Mutating a minibinder against a death-on-curing family toxin

The target is a type II toxin-antitoxin system death-on-curing family toxin from Brevibacterium.

Target sequence: MTIVYLGVEDVIRIHDSEERSGVRDRGILESAVEAPKGGFGGQEYYESLIEKAAALMRGLAQGHPFVDGNKRCAWLSAIVFLQLNDVSIVADQKIAAEFVEITVVKNRGSIAEIAGFLNRHQVLS

Starting binder sequence: SEKEEFRILFRKFDEVIKKAKKFREEVEESEEGSEEDEERAEVLREELIELILVFPRLRQALESGDPDKFADYAEEIKELLEKLEQ

Predicted structure:
Amino acid sequence: MTIVYLGVEDVIRIHDSEERSGVRDRGILESAVEAPKGGFGGQEYYESLIEKAAALMRGLAQGHPFVDGNKRCAWLSAIVFLQLNDVSIVADQKIAAEFVEITVVKNRGSIAEIAGFLNRHQVLS
Amino acid sequence: SEKEEFRILFRKFDEVIKKAKKFREEVEESEEGSEEDEERAEVLREELIELILVFPRLRQALESGDPDKFADYAEEIKELLEKLEQ
Repeated sequence: MTIVYLGVEDVIRIHDSEERSGVRDRGILESAVEAPKGGFGGQEYYESLIEKAAALMRGLAQGHPFVDGNKRCAWLSAIVFLQLNDVSIVADQKIAAEFVEITVVKNRGSIAEIAGFLNRHQVLS
Repeated sequence: SEKEEFRILFRKFDEVIKKAKKFREEVEESEEGSEEDEERAEVLREELIELILVFPRLRQALESGDPDKFADYAEEIKELLEKLEQ
């Protein structure tokens, strides 16, 4: 099964749909966008779609590649990535925003914590 | 009702996502695939991203009880779904 990944321009489009503040650091943005494919010695760090989405969210939220709107962009990018791969996540918007702000950013959330949150909110089609 | 309309739109959305994913898989696996098919798959992908971004706004409008925003987002979603189903 081929995974549909987001490119840098996709993430910029997602960000711009919510916030018009621009890119602060393109290198950080590129690194965050490529994080889901990360690996060593031909072995990927993140094997599941949920883990890949968590890597994308963490890179965007913690890396702060945009001037503003990084937390919302991180959430939406993860949701779009998963939805393009036929995985639906449904969470109350205030709960999702609080999770990204507190757990992911303030508390430096791990891939496991983020993946756990996404998995708990997965809806079967 | 708004809740019923949300459910109907979400079902159509889910069907469109699955069809688009299947089409992309067919294009990538086909030895007979053309540049035209690959370009169409990319256009569909870009249009799907637009559609996916509106649904959270529709859900938020439903949950917050904002009928004017719900109607606006529902109409936007209907227009995008019609475009993608062609």

All structures and binding outcomes here are predictions from modeled interfaces, not measurements.

The first variant changes R to E at position 7, a site in the binder's first helix with no steady target contact. Would it be a stronger or a weaker candidate than the starting binder?

Result: Neither; it is predicted to be about equivalent, so the starting binder remains the working design, on which variants are built. E7 also makes no steady contact, which probably explains why reversing the charge matters so little.

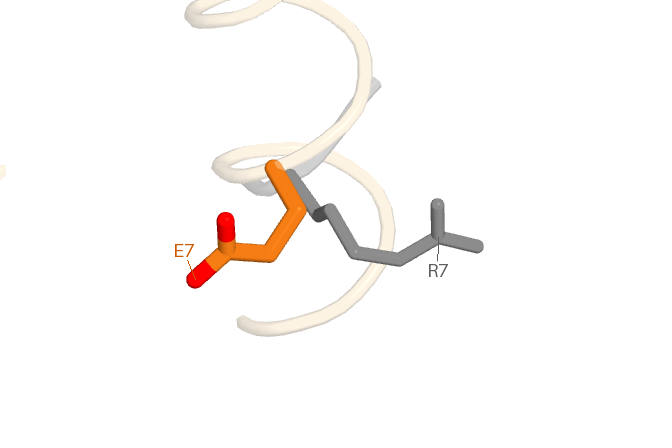
R to E at position 7, with no target residue close enough to draw; close-ups show the old side chain in gray, the new one in orange and target residues in blue. Only one of the repeated predictions is pictured each time, with dashes for its possible hydrogen bonds; some don't hold up in repeat predictions, and the text doesn't count them.

Two mutations in the second helix change R to S at position 45 and R to M at position 59. R45 forms a salt bridge with the target's D10 and a hydrogen bond to its Y5 backbone, while R59 rests against the target's V90. How does this variant compare with the working design?

Result: It is predicted to bind about as well, and neither mutation is kept. S45 only grazes the target's R13, and M59 its V90. The binder shifts, and new contacts may offset the losses, including its K21 pairing with the target's D86.

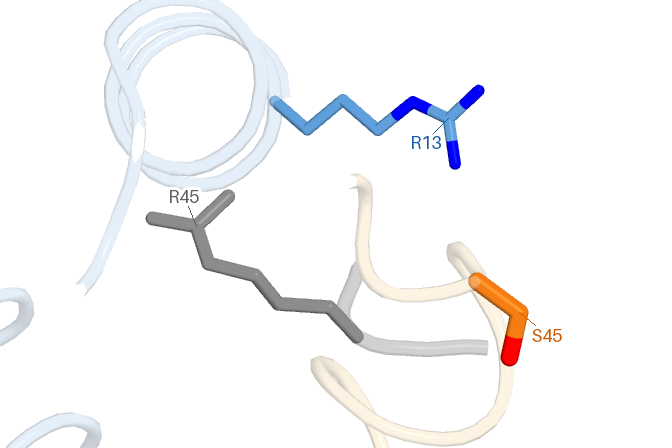
R to S at position 45 near the target's R13, with the old binder overlaid on the new pose.

Consider R to V at position 24 with E to R at position 63. R24 brushes the target's V4, and E63 sits near the target's similarly charged D92. Is the pair harmful or helpful?

Result: Neither, by prediction, and it is dropped. V24 has no steady contact, while R63 forms a salt bridge with the target's D92. That looks favorable, but the binder's E28 loses its hold on the target's T2, so gains and losses may cancel.

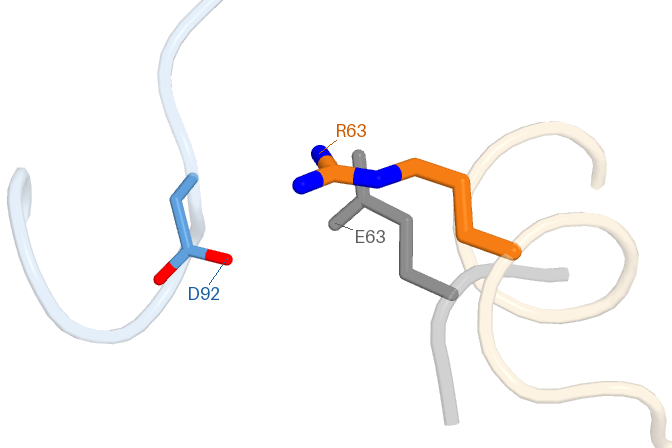
E to R at position 63, beside the target's D92.

Would changing R to K at position 11, where the arginine has no lasting target contact, make a stronger or a weaker candidate?

Result: The two seem equivalent in the model, so R11 stays. Lysine keeps the positive charge and likewise stays clear of the target.

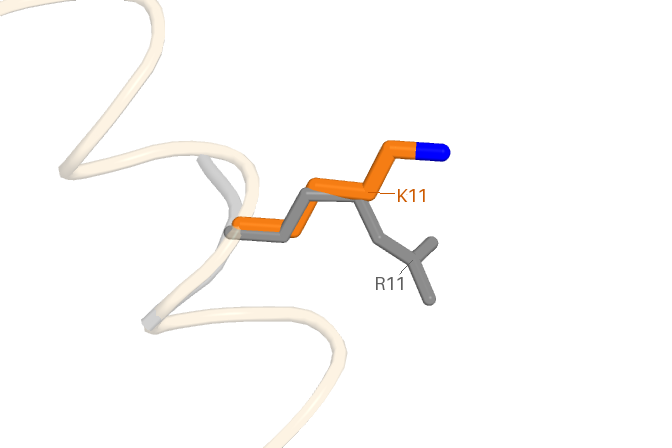
R to K at position 11, with no target residue near enough to show.

A variant changes I to E at position 52, where the second helix packs against the target's V80, Q83 and L84. How does its binding compare?

Result: It is predicted to bind far more weakly and is rejected. No reliable bound arrangement emerges. Burying a charge against valine and leucine probably costs too much, since glutamate must shed water without finding a positive partner.

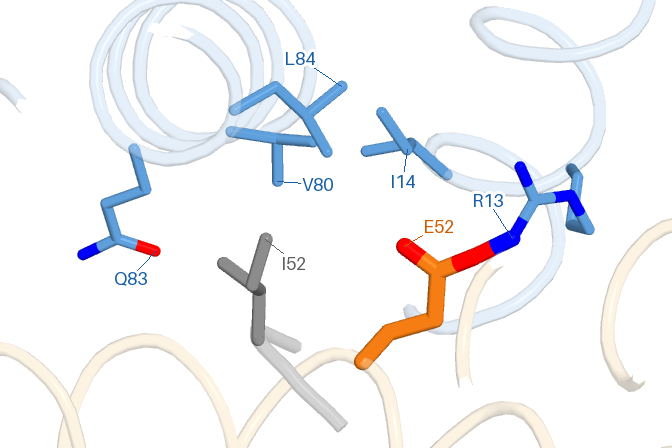
I to E at position 52, with the target's R13, I14, V80, Q83 and L84.

Is F to M at position 13 harmful or helpful, given that the binder's F13 lies against the target's Q83?

Result: Very helpful, the prediction suggests, and this becomes the working design. M13 still packs on the target's Q83. The binder's F10 now reaches the target's S88 and V90, and the binder's I17 meets its L84. A flexible, nonpolar chain in place of a rigid ring may let the first helix settle more snugly.

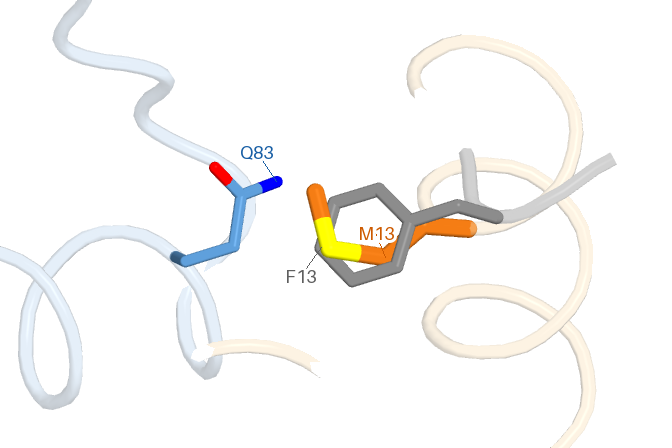
F to M at position 13, next to the target's Q83.

Next come I to T at position 52 and R to G at position 57. I52 covers the target's V80, Q83 and L84; R57 hydrogen-bonds to the target's S17 and pairs with its E18. Would this be a stronger or a weaker candidate?

Result: Far weaker in the model, which cannot place the binder with confidence. Both are discarded. Threonine offers less nonpolar surface, while glycine removes the side chain and tends to destabilize helices. Either could be responsible, though the outcome echoes the earlier polar replacement at 52.

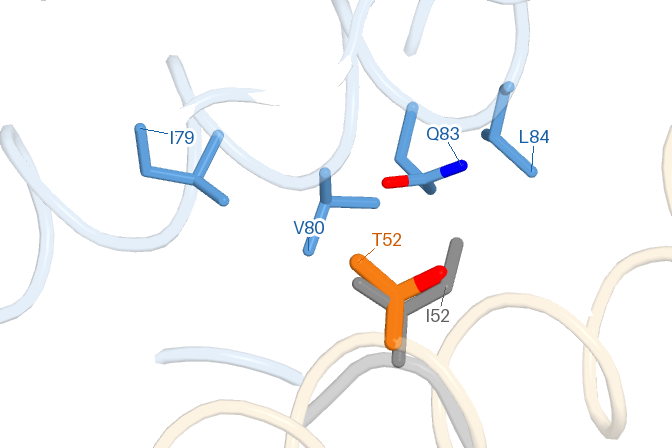
I to T at position 52, with the target's I79, V80, Q83 and L84.

A variant combines K to Y at position 18 with I to F at position 49. K18 lightly touches the target's D86 and S125, and I49 nestles among its D10, I14, V80 and L84. How does it compare with the working design?

Result: Predicted binding is far weaker, and neither is kept. Y18 only skims the target's D86. F49 gains the target's R13 but leaves its L84, as do the binder's I17 and L48. The ring may be too bulky here, although the tyrosine could share the blame.

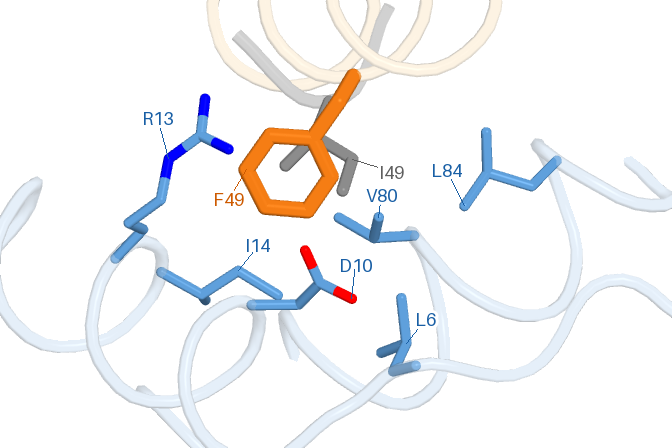
I to F at position 49, with the target's L6, D10, R13, I14, V80 and L84.

Is E to N at position 29, a first-helix site with no steady target contact, harmful or helpful?

Result: Neither, according to the prediction, so E29 stays. N29 is also out of contact, and the target seems indifferent to the lost charge.

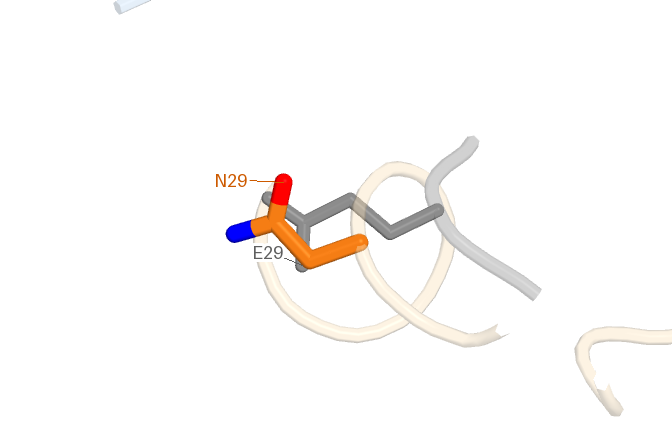
E to N at position 29, with no target residue within drawing range.

Take K to Q at position 18 with E to I at position 63. K18 grazes the target's D86 and S125. In the working design, E63 lies against the target's D92, despite their like charges, and against its Q93, hydrogen-bonding to that residue's backbone. Would the variant be stronger or weaker?

Result: Weaker, the model suggests, and it is set aside. Q18 hydrogen-bonds to the target's D86, but I63 makes no steady contact, and the binder's R59 loses a salt bridge with the target's D92. Isoleucine may suit this polar loop poorly, though its effect is not isolated.

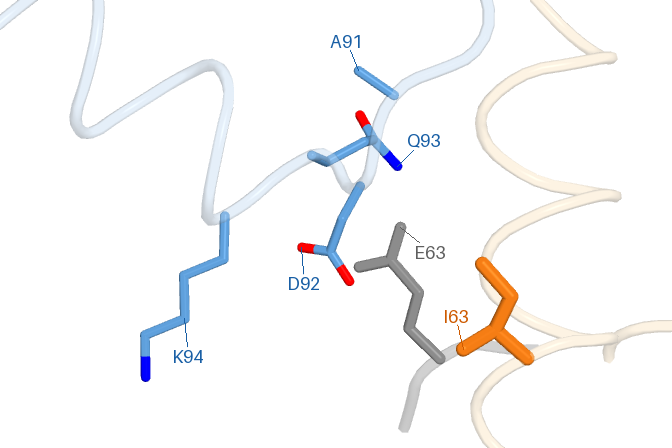
E to I at position 63, near the target's A91, D92, Q93 and K94.

Another variant changes M to H at position 13 and E to Y at position 63. M13 packs on the target's Q83, and E63 on its D92 and Q93. How does binding compare?

Result: It is expected to be far weaker, and both are rejected. H13 still meets the target's Q83, but Y63 has no lasting contact. The binder's F10 leaves the target's V90, and salt bridges to the target's D86 and D92 disappear. A ring at 13 may undo the fit methionine allowed, but either mutation could contribute.

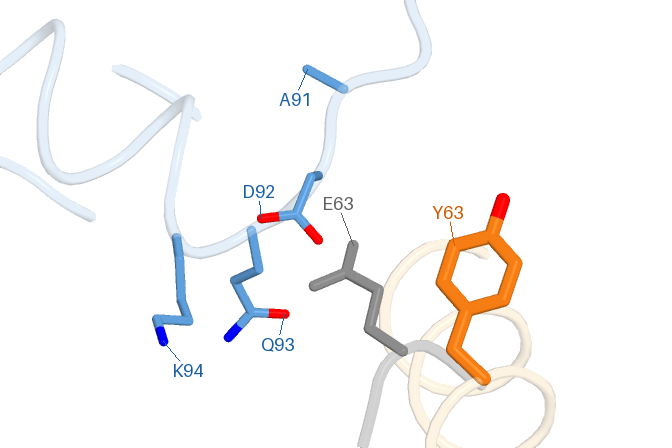
E to Y at position 63, near the target's A91, D92, Q93 and K94.

Is E to T at position 46 harmful or helpful, when E46 forms a salt bridge with the target's R13?

Result: Neither, in the model, and E46 is retained. T46 packs against the same arginine. Perhaps this packing compensates, or the salt bridge adds little because water competes for both charges.

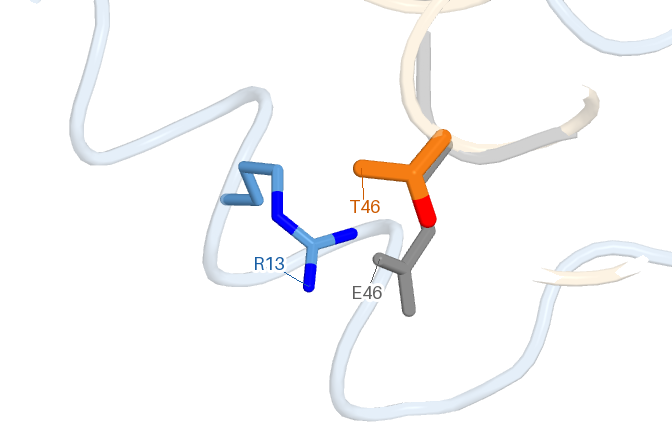
E to T at position 46, beside the target's R13.

Now I to K at position 17 accompanies Q to T at position 60. The binder's I17 rests on the target's Q83 and L84, and Q60 on its Q93. Would this make a stronger or a weaker candidate?

Result: Weaker, by prediction, so neither carries forward. K17 hydrogen-bonds to the target's Q83 but leaves its L84, and the shorter T60 scarcely reaches its Q93. The binder's M13 also comes off the target's Q83. The new polar bonds apparently fail to repay the lost packing.

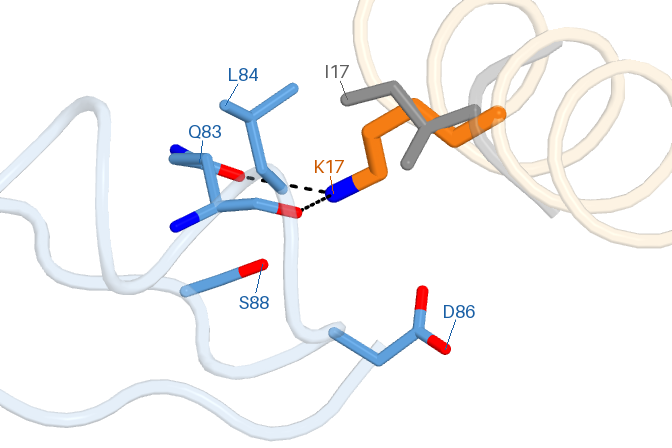
I to K at position 17, with the target's Q83, L84, D86 and S88.

A variant pairs F to Y at position 10 with I to V at position 49. The binder's F10 lies on the target's S88 and V90, and I49 on its D10, I14, V80 and L84. How does it fare?

Result: It is predicted to bind more weakly and is dropped. Y10 hydrogen-bonds to the target's Q83 and S88 but gives up its V90. V49 reaches only the target's I14 and V80. Valine may underfill a space that phenylalanine crowds, although neither is tested alone.

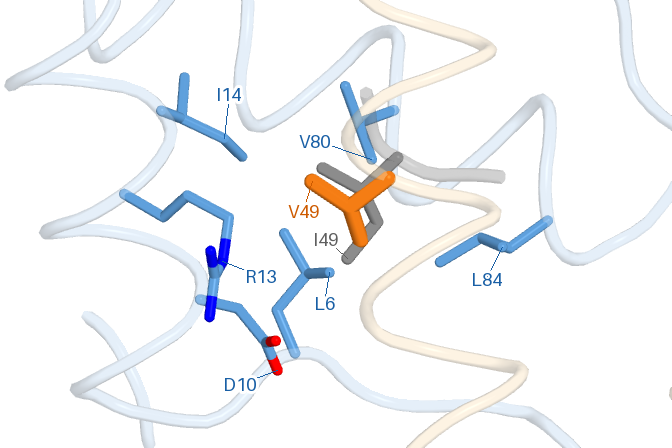
I to V at position 49, with the target's L6, D10, R13, I14, V80 and L84.

Consider M to H at position 13 with L to V at position 53. M13 touches the target's Q83, while L53 sits on its nonpolar I14, L76 and V80. Is this harmful or helpful?

Result: Very harmful, the prediction indicates, and both are discarded. H13 hydrogen-bonds to the target's Q83, yet the binder's F10 loses the target's S88 and V90. V53 no longer reaches the target's V80. Histidine at 13 again coincides with a large loss, but the shortened side chain at 53 may matter too.

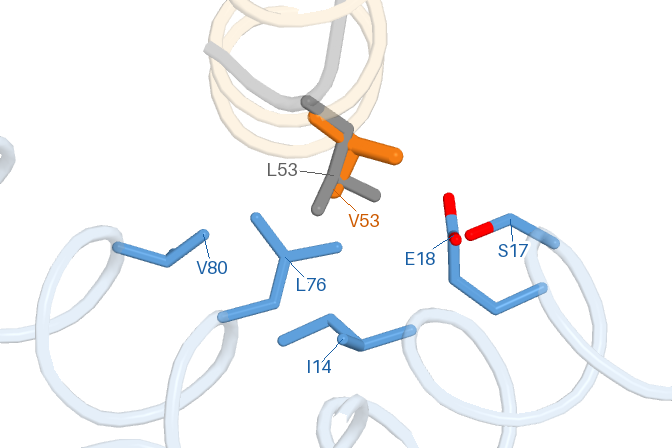
L to V at position 53, with the target's I14, S17, E18, L76 and V80.

Two first-helix mutations change D to Q at position 14 and E to I at position 28. The binder's D14 lies against the target's S125, and E28 only brushes its T2. Would the variant be stronger or weaker?

Result: Stronger, the model suggests, and both join M13 in the working design. Q14 keeps the contact with the target's S125 and hydrogen-bonds to its S88 and its L124 backbone. I28 packs on the target's T2. Glutamine is longer than aspartate and avoids a negative charge near the target's D86, which may help, but the credit cannot be divided.

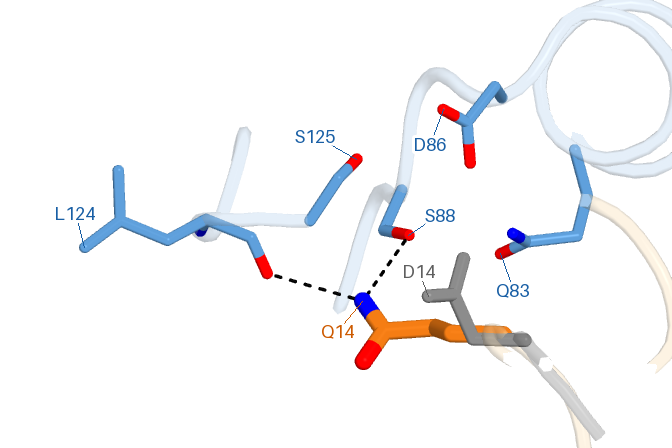
D to Q at position 14, with the target's Q83, D86, S88, L124 and S125.

A variant changes I to P at position 17 and R to A at position 24. The binder's I17 packs on the target's Q83 and L84, and R24 skims its V4. How does it compare with the working design?

Result: Predicted binding is weaker, and neither is kept. P17 touches only the target's Q83, A24 has no steady contact, and the binder's I49 slips off the target's L84. Proline is the likelier cause, since it disrupts helices and an earlier variant tolerates replacing R24.

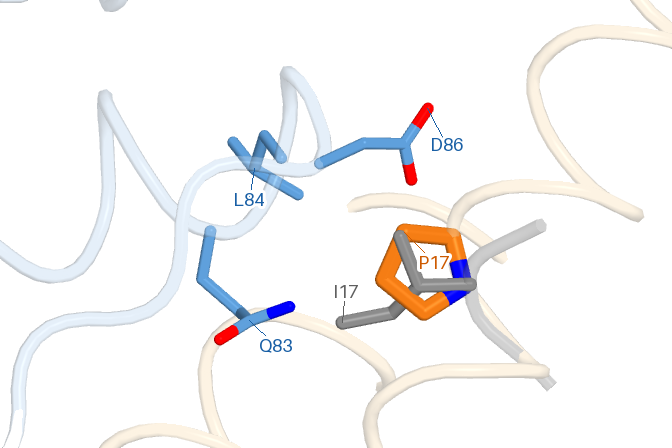
I to P at position 17, with the target's Q83, L84 and D86.

Is K to H at position 21 harmful or helpful, where K21 rests against the target's M1?

Result: Neither, by prediction, so K21 stays. H21 packs on the same methionine, suggesting that either side chain serves. Small contact changes elsewhere have no evident net effect.

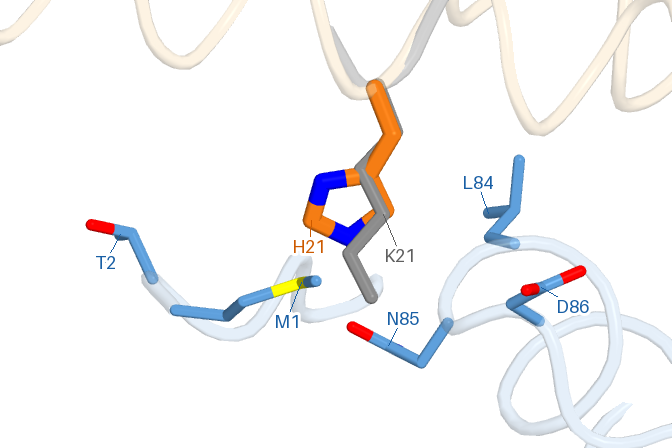
K to H at position 21, with the target's M1, T2, L84, N85 and D86.

The best design overall carries F to M at position 13, D to Q at position 14 and E to I at position 28. Its interface is modeled with confidence, and it is predicted to bind far better than the starting binder.

Final binder sequence: SEKEEFRILFRKMQEVIKKAKKFREEVIESEEGSEEDEERAEVLREELIELILVFPRLRQALESGDPDKFADYAEEIKELLEKLEQ

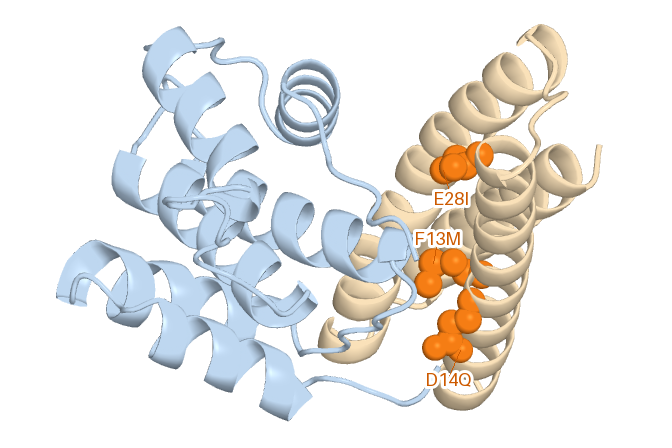
The final complex, with the target in pale blue, the binder in pale orange and side chains that differ from the start as orange spheres.

The predictions favor close nonpolar packing over the target's I14, L76, V80 and L84. The binder supplies it through L48, I49, I52 and L53 on its second helix and I17 on its first. Charge at 52 is the clearest thing to avoid. Variants that resize 49, shorten 53, or put lysine or proline at 17 also fare worse, though each carries another mutation.

Along the target's Q83 to V90 stretch, the predictions favor flexible methionine over a ring at binder position 13, with F10 resting on the target's V90. They also favor neutral, hydrogen-bonding Q14 together with nonpolar I28.

Around this core, the best design pairs R57 with the target's E18 and keeps R59, Q60 and E63 against the target's D92 and Q93 loop, where variants with isoleucine or tyrosine at 63 do poorly. Binder positions 7, 11, 21, 29 and 46 tolerate the substitutions tried. New hydrogen bonds or salt bridges are not enough by themselves; the predictions favor adding them only while the nonpolar packing stays intact.